Scientist: The target is a Burkholderiales phospholipid transport system transporter-binding protein, and the site is a mostly helical patch of its surface.

Its sequence is: METVRKQTVNAPRAEKPAAADLGPEAAPLADAPVQAQMLVLPTRLVHEDAQACLRMLTQGLQHGTQPKDVPVVADASALSRFDSSALAVLLACRREASAVGRRFVVRGLHPRLAGLAGLYGVSALLPAG

The starting minibinder, 63 residues long, is: SLEEELRRILAEAAIAEFFGVFPPEPYIPEYREMAGGVSAEEVKKAIKELMKIFKKKEKEYAN

The predicted pose of the binder on its target:
């Protein structure tokens, strides 16, 4: 079953003669038909916006029925006007995804916001994906 | 490491509480369960002290 069309993989591993037998290397990581659940952040996210934004982004996580192997992706590529509230919103989205057992990654994080995450020591909670 | 994970829990709680976006209540027992031997009040104090540090750092960084 292990479909191989997505994102990764098939970069085959090099050359492992032994065989990996089969399982792990092609594993599925790329193989299951993976959908991503997208949380698209707005262009502006400052303190006044934060709770409404969080509610909007996480509605589907709390009420949805996505399989646990479908990752949650926070797309921050449009986000250009922000303060530390944007970081709080991202961290809260991560906790909501974690509460239902789903992976969480961030795309397009603005360098200044990534710098704030480093300054506060929380970069590992917002991995790129 | 355990120390890094504990710092991250406190940092996450401080950010959430300082900006009022996510409630802080779940962080306190999570920290206590992992660290052991600390009271809820001690964790609340640590969160507040970290919020003060973050507030100063943010002002410097944003400028």
């Amino acid at each position: 079953m292990e479909t191989v069309r997505k994102q990764t993989v098939n970069a085959p591993r090099a050359e492992k003669p032994a065989a990996a037998d089969l399982g792990p290397e092609a594993a599925p990581l790329a193989d299951a038909p993976v959908q991503a659940q997208m949380l698209v952040l707005p262009t502006r996210l400052v303190h006044e916006d934060a709770q409404a934004c969080l509610r909007m982004l996480t509605q589907g996580l709390q009420h949805g029925t996505q399989p646990k192997d479908v990752p949650v992706v926070a797309d921050a590529s449009a986000l250009s006007r922000f303060d530390s509230s944007a970081l709080a919103v991202l961290l809260a989205c991560r906790r909501e995804a974690s509460a239902v057992g789903r992976r969480f990654v961030v795309r397009g994080l603005h360098p200044r916001l990534a710098g704030l995450a480093g300054l506060y020591g929380v970069s590992a909670l917002l991995p790129a994906g | 490491s355990l120390e890094e994970e504990l710092r991250r829990i406190l940092a996450e709680a401080a950010i959430a509480e300082f900006f009022g976006v996510f409630p802080p209540e779940p962080y306190i027992p999570e920290y206590r369960e992992m660290a052991g031997g600390v009271s809820a009040e001690e964790v609340k104090k640590a969160i507040k002290e970290l919020m003060k540090i973050f507030k100063k750092k943010e002002k410097e960084y944003a400028n």

How is each step judged?

Colleague: Against the template, meaning the best design so far. Every structure and outcome is a computed prediction, with nothing measured in a lab.

Scientist: Do the binder substitutions Lys57Glu and Tyr61Val compromise recognition of the target?

Colleague: Yes, predicted recognition is severely compromised. In the template's third helix, Lys57 rests against target Leu119, while Tyr61 covers target Arg112, Gly115, Leu116 and Leu119 and hydrogen-bonds to the Arg112 backbone. Valine probably can't span that patch, but the variant has no reliable placement, and neither substitution can be blamed alone.

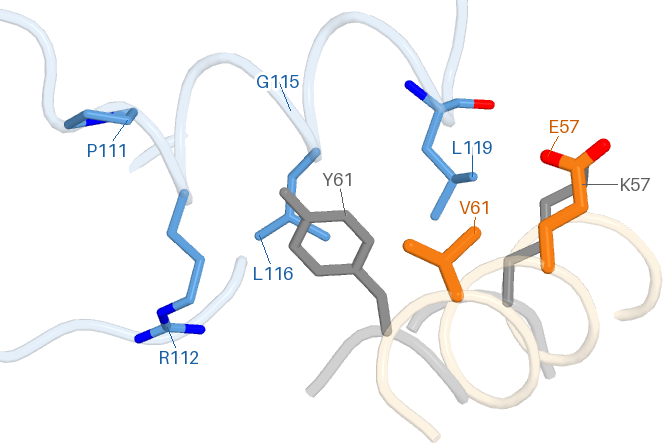
Tyr61Val and Lys57Glu overlaid on the earlier pose, with old side chains gray, new ones orange, and target residues including Arg112 and Leu119 blue. Here and below, any dashes link polar atoms that lie close in one sampled model; the text follows the consensus of the predictions, so the two can differ.

Scientist: What's the verdict on Ile9Leu with Phe19His?

Colleague: Very favourable: predicted binding improves greatly, and both enter the template. In the first helix, Phe19 lay against target Ser84 and Ser85. His19 keeps those contacts, adds target His47 and Asp83, and hydrogen-bonds to Ser84. Leu9 only grazes target Arg95, where Ile9 had no lasting contact. A polar ring suiting a polar patch seems the likelier explanation, though it isn't isolated.

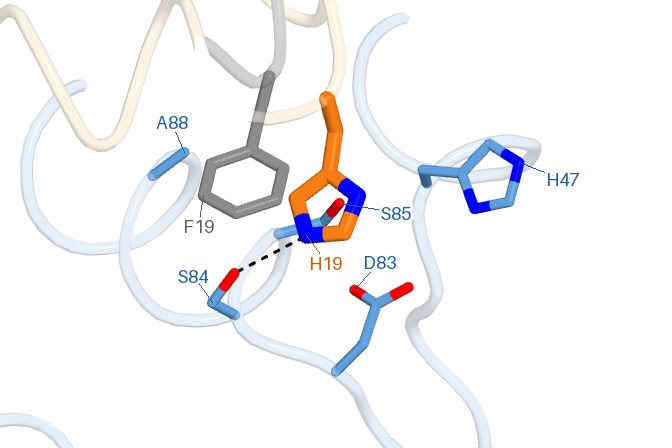
Phe19His beside target His47, Asp83, Ser84 and Ser85.

Scientist: Do Arg8Phe and Phe22Glu undermine what the template does well?

Colleague: Yes, badly, by prediction. Binder Arg8 lay along target Ala124 and Leu125, and the loop's Phe22 against target Gln51, Leu54, Ala88 and Val89. No dependable complex emerges. A charge may be unwelcome on that largely nonpolar patch, though losing the arginine could matter too.

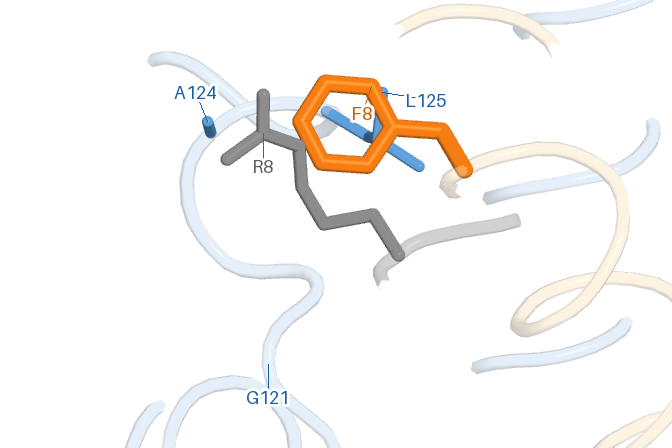
Arg8Phe near target Gly121, Ala124 and Leu125.

Scientist: Does recognition suffer with Ala11Glu and Glu12Met?

Colleague: Yes, it's predicted to fall sharply. Binder Glu12 formed salt bridges with target Arg94 and Arg95 while touching Leu91 and Leu125, and Ala11 skimmed target Tyr120 and Val122. The new arrangement is uncertain, but methionine can't form salt bridges, and Glu11 may crowd nonpolar neighbours.

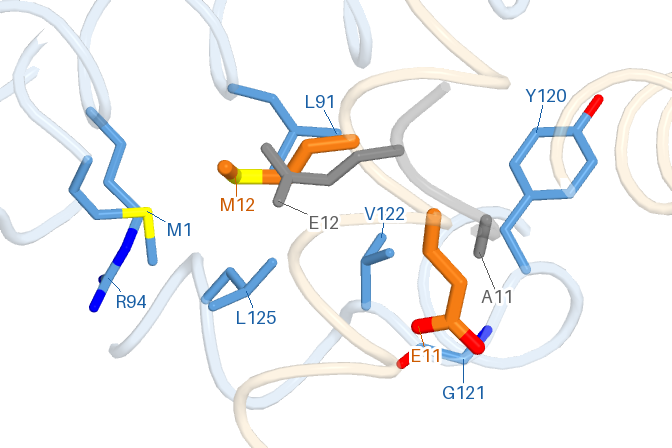
Glu12Met and Ala11Glu with target Leu91, Arg94, Tyr120 and Val122.

Scientist: How do Glu12Tyr and Glu30Asp fare?

Colleague: Unfavourably, with far weaker predicted binding. Both binder glutamates paired with target Arg95, and Glu12 with Arg94 too. Tyrosine removes one charge and aspartate shortens the other's reach, which plausibly breaks that network, although the variant can't be placed with confidence.

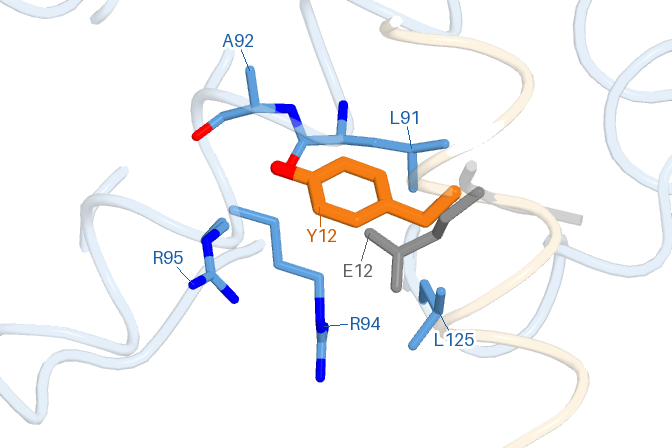
Glu12Tyr among target Leu91, Arg94, Arg95 and Leu125.

Scientist: Does Phe22Lys alone undermine the template?

Colleague: Yes, the predicted loss is large. With no trustworthy pose, I can only infer that this template relies on its Phe22 ring meeting target Leu54, Ala88 and Val89, a nonpolar surface ill suited to lysine's charge.

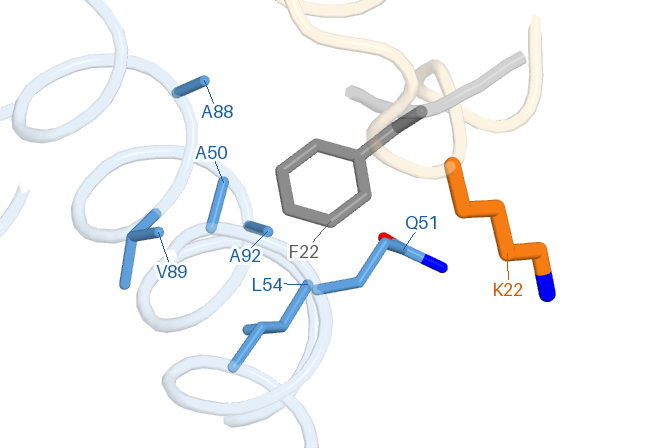
Phe22Lys near target Gln51, Leu54, Ala88 and Val89.

Scientist: Does Val21Met, next door, compromise recognition?

Colleague: Yes, computed recognition drops steeply. Binder Val21 touched target Ala50, and its backbone hydrogen-bonded to target Gln51. The longer methionine may not fit where the loop approaches so closely, but there's no convincing complex to confirm that.

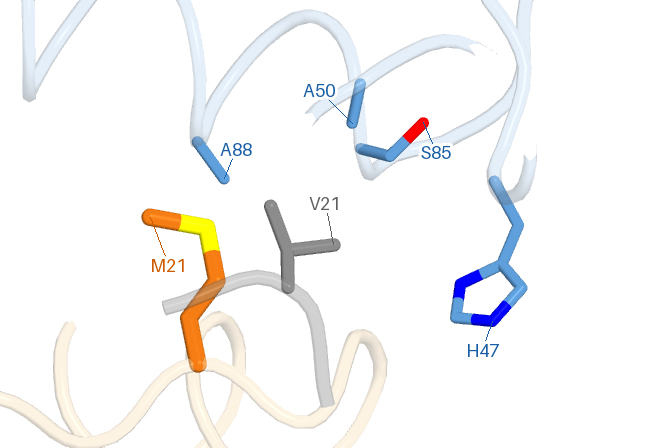
Val21Met beside target His47, Ala50, Ser85 and Ala88.

Scientist: What's the verdict on Ile15Leu with Ala62Leu?

Colleague: Favourable: modelled binding improves, and both carry forward. Binder Ile15 contacted target Leu87, Ala88, Leu91, Tyr120 and Val122, whereas Leu15 meets Ser84, Ala88 and Tyr120. Unlike the unengaged alanine, Leu62 reaches target Asp83 and makes a backbone hydrogen bond to target Arg112.

The pose also shifts. Binder His19 gains a hydrogen bond to target His47, Gly20 takes over Val21's bond to target Gln51, and Phe22 comes away from the surface. The credit can't be divided between the substitutions.

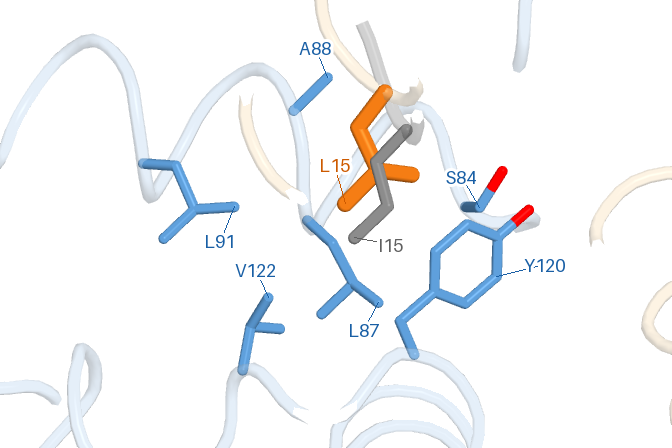
Ile15Leu among target Ser84, Ala88, Leu91 and Tyr120.

Scientist: Does Phe22Lys undermine this new template?

Colleague: No, it's predicted to keep pace, though it isn't adopted. Binder Phe22 now has no stable contact to lose. Lys22 brushes target Leu54, and binder Val21 leaves target Ala50. The earlier penalty apparently depended on a pose that used the ring.

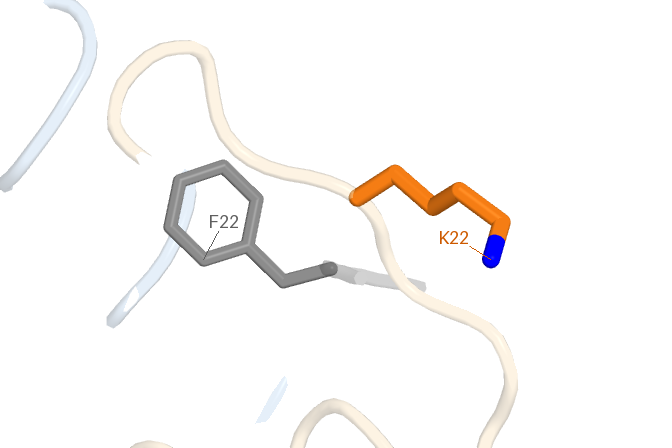
Phe22Lys, with the old binder overlaid on the new pose and no target residue close enough to draw.

Scientist: Is recognition compromised by Arg8Leu?

Colleague: Yes, heavily, in the prediction. Leu8 keeps target Leu125 but loses Ala124. Binder Leu15 and His19 also leave target Ala88, and Leu62 leaves target Asp83. New contacts from binder Arg7 and Phe22 don't make up for it, so arginine's long side chain may help seat the whole binder.

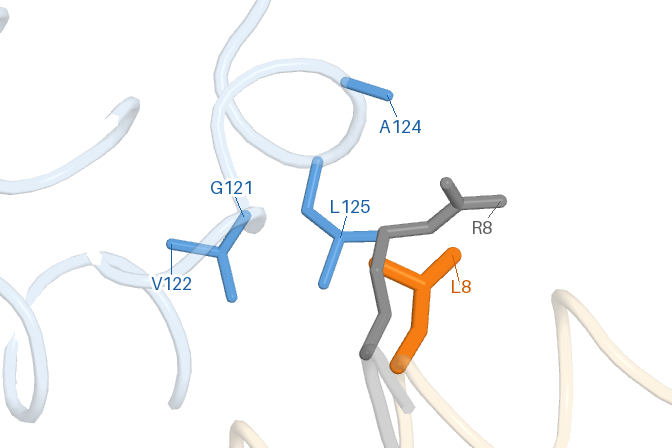
Arg8Leu next to target Ala124 and Leu125.

Scientist: How does Lys57Ile come out?

Colleague: Favourably: predicted binding strengthens, and it joins the template. Lysine touched only target Leu119, while isoleucine also reaches Tyr120, and a branched hydrocarbon plausibly suits that pair better. Binder Phe54 gains a backbone hydrogen bond to target Tyr120 and Leu62 meets target Leu116, as binder Glu58 gives up both partners.

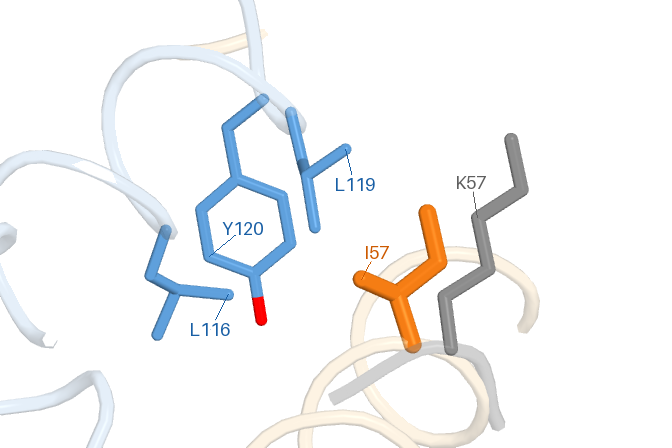
Lys57Ile beside target Leu116, Leu119 and Tyr120.

Scientist: Do Leu15Ile and Lys44Glu undercut the template's strengths?

Colleague: No, the variant holds level in the prediction, so the template stays. Ile15 regains target Leu87, Leu91 and Val122, while binder Val21 loses target Leu54. Binder position 44 has no steady partner with either charge. Touching more residues needn't make a better design.

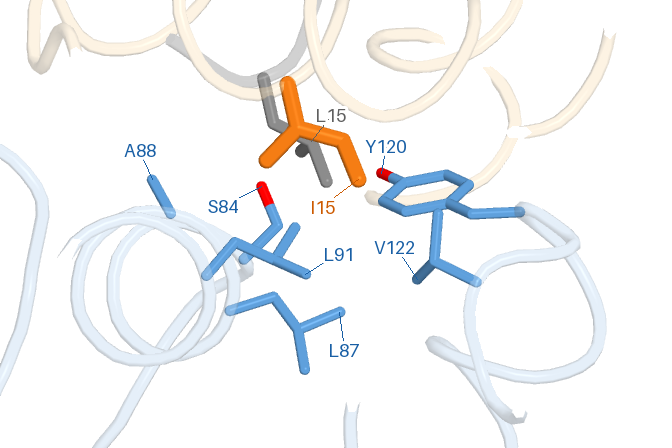
Leu15Ile among target Leu87, Leu91, Tyr120 and Val122.

Scientist: Do Leu9Glu and Pro23Glu compromise recognition?

Colleague: Yes, predicted recognition declines. Glu9 gains a salt bridge to target Arg95, but binder Glu30 loses its own, and Glu23 drops proline's contact with that arginine. Binder Pro24 and Glu12 also leave target Glu96 and Leu125, respectively. The new bridge may merely displace the old, while removing proline may loosen the loop.

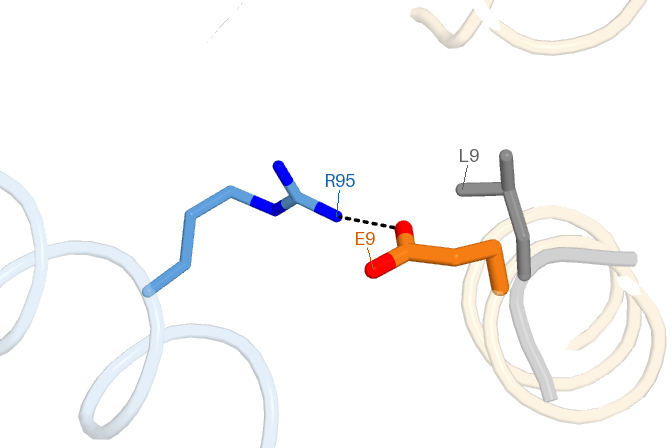
Leu9Glu by target Arg95, with the old binder overlaid on the new pose.

Scientist: What's the verdict on Leu15Ile with Phe22Lys?

Colleague: Neutral. Expected binding is about the same, and neither is kept. Ile15 again spreads across more of the nonpolar patch, Lys22 skims target Leu54, and binder Val21 loses target Ala50 and Leu54. That fits the tolerance both positions have shown since the pose shifted.

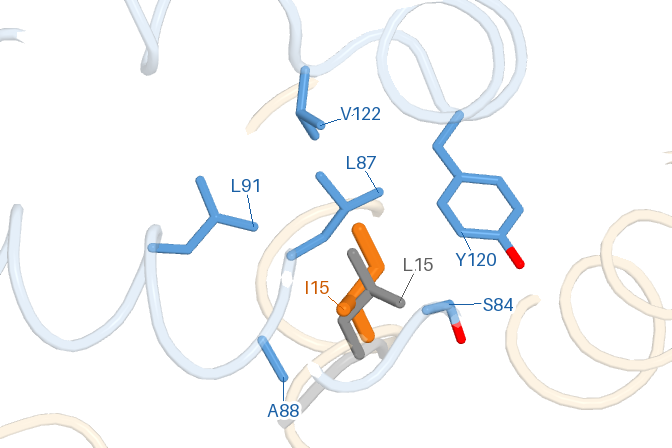
Leu15Ile with target Leu87, Ala88, Leu91 and Tyr120.

Scientist: Does Phe18Leu undermine the template?

Colleague: No, it's computed to keep pace, without replacing it. Binder Phe18 only grazed target His47 and Ser84, and leucine still brushes His47, so the ring seems to contribute little at this edge.

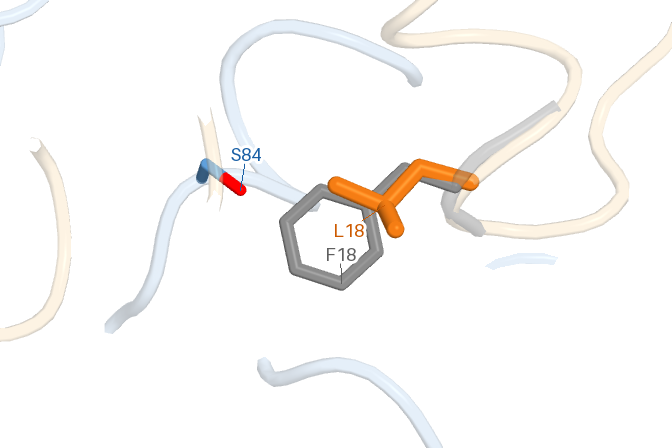
Phe18Leu near target Ser84.

Scientist: Does combining Leu15Ile and Phe18Leu harm recognition?

Colleague: No, predicted recognition is essentially unaffected, and the template stands. Ile15 recovers its wider contacts, Leu18 stays peripheral, and binder Val21 loses target Leu54. Both swaps preserve nonpolar character, which may be all that's needed.

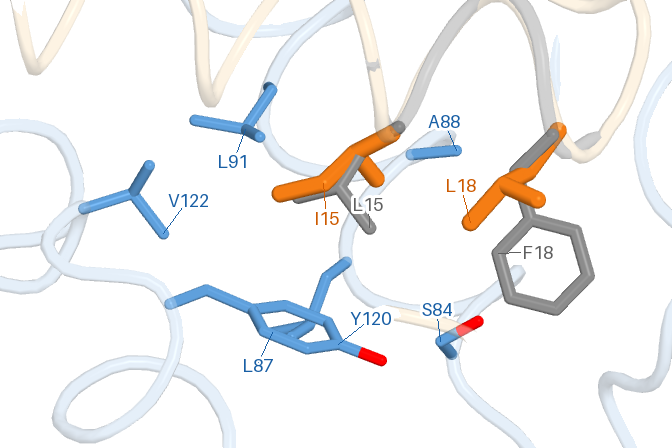
Leu15Ile and Phe18Leu with target Ser84, Ala88 and Tyr120, the old binder overlaid on the new pose.

Scientist: Where do Glu4Lys and Pro24Met land?

Colleague: They're neutral for modelled binding and aren't retained. Binder position 4 has no lasting contact either way. Met24 gives up proline's contact with target Glu96, and binder Pro23 leaves target Arg95, suggesting those loop contacts are dispensable.

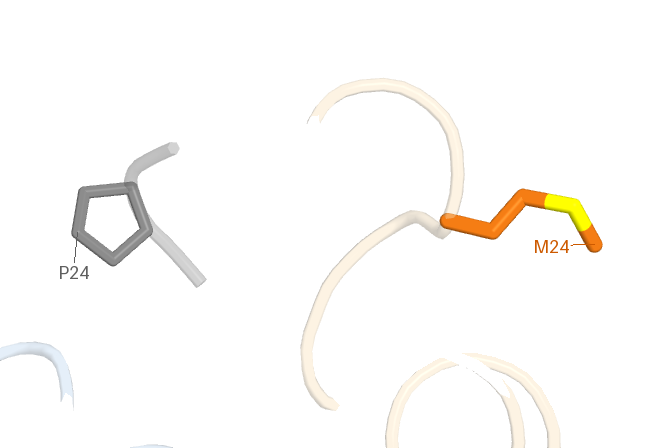
Pro24Met, with the old binder overlaid on the new pose and no target residue within drawing range.

Scientist: Does Glu12Leu undermine what the template does well?

Colleague: Yes, predicted binding is weaker. Leu12 still touches target Leu91, but loses Leu125 and the salt bridges to Arg94 and Arg95. In the binder's loop, Phe22 picks up target Ala92 and Pro24 leaves target Glu96. As a lone substitution, this is the clearest sign that glutamate's charge probably matters here.

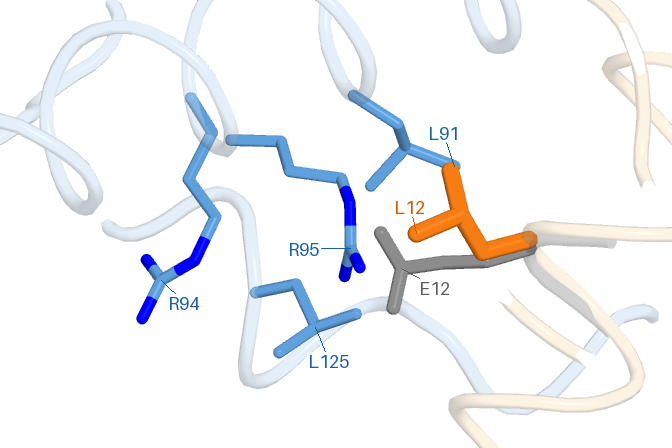
Glu12Leu among target Leu91, Arg94, Arg95 and Leu125.

Scientist: Which design is best overall?

Colleague: The one carrying Ile9Leu, Ile15Leu, Phe19His, Lys57Ile and Ala62Leu. It's predicted to bind far better than the starting design, with a confidently modelled interface.

Its sequence is: SLEEELRRLLAEAALAEFHGVFPPEPYIPEYREMAGGVSAEEVKKAIKELMKIFKKIEKEYLN

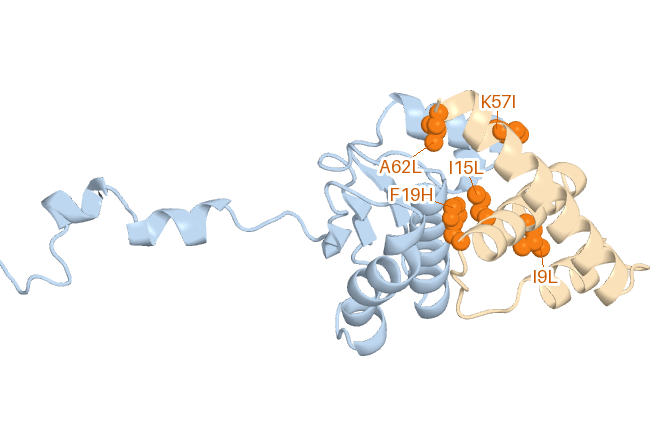
The whole final complex, with the target pale blue, the binder pale orange, and side chains that differ from the start as orange spheres.

Scientist: So what does this target want from a binder?

Colleague: In the first helix, the predictions favour arginine at 8 against target Ala124 and Leu125, and glutamate at 12 for target Arg94 and Arg95. They accept leucine or isoleucine at 15, by target Ala88 and Tyr120, and probably prefer histidine at 19 for hydrogen bonds to target His47 and Ser84. Further along, they favour a compact Val21 near target Gln51, with Glu30 as another partner for target Arg95.

In the third helix, the favoured design covers target Leu116, Leu119 and Tyr120 with aromatic and aliphatic side chains: Phe54, Ile57, Tyr61 and Leu62. Its Glu58 hydrogen-bonds to target Ser84.

The predictions argue against nonpolar replacements at binder positions 8 or 12, methionine at 21, and an acid at 57 combined with a small residue at 61. They also disfavour a charge at 22 when the pose presses that position against the target's nonpolar surface.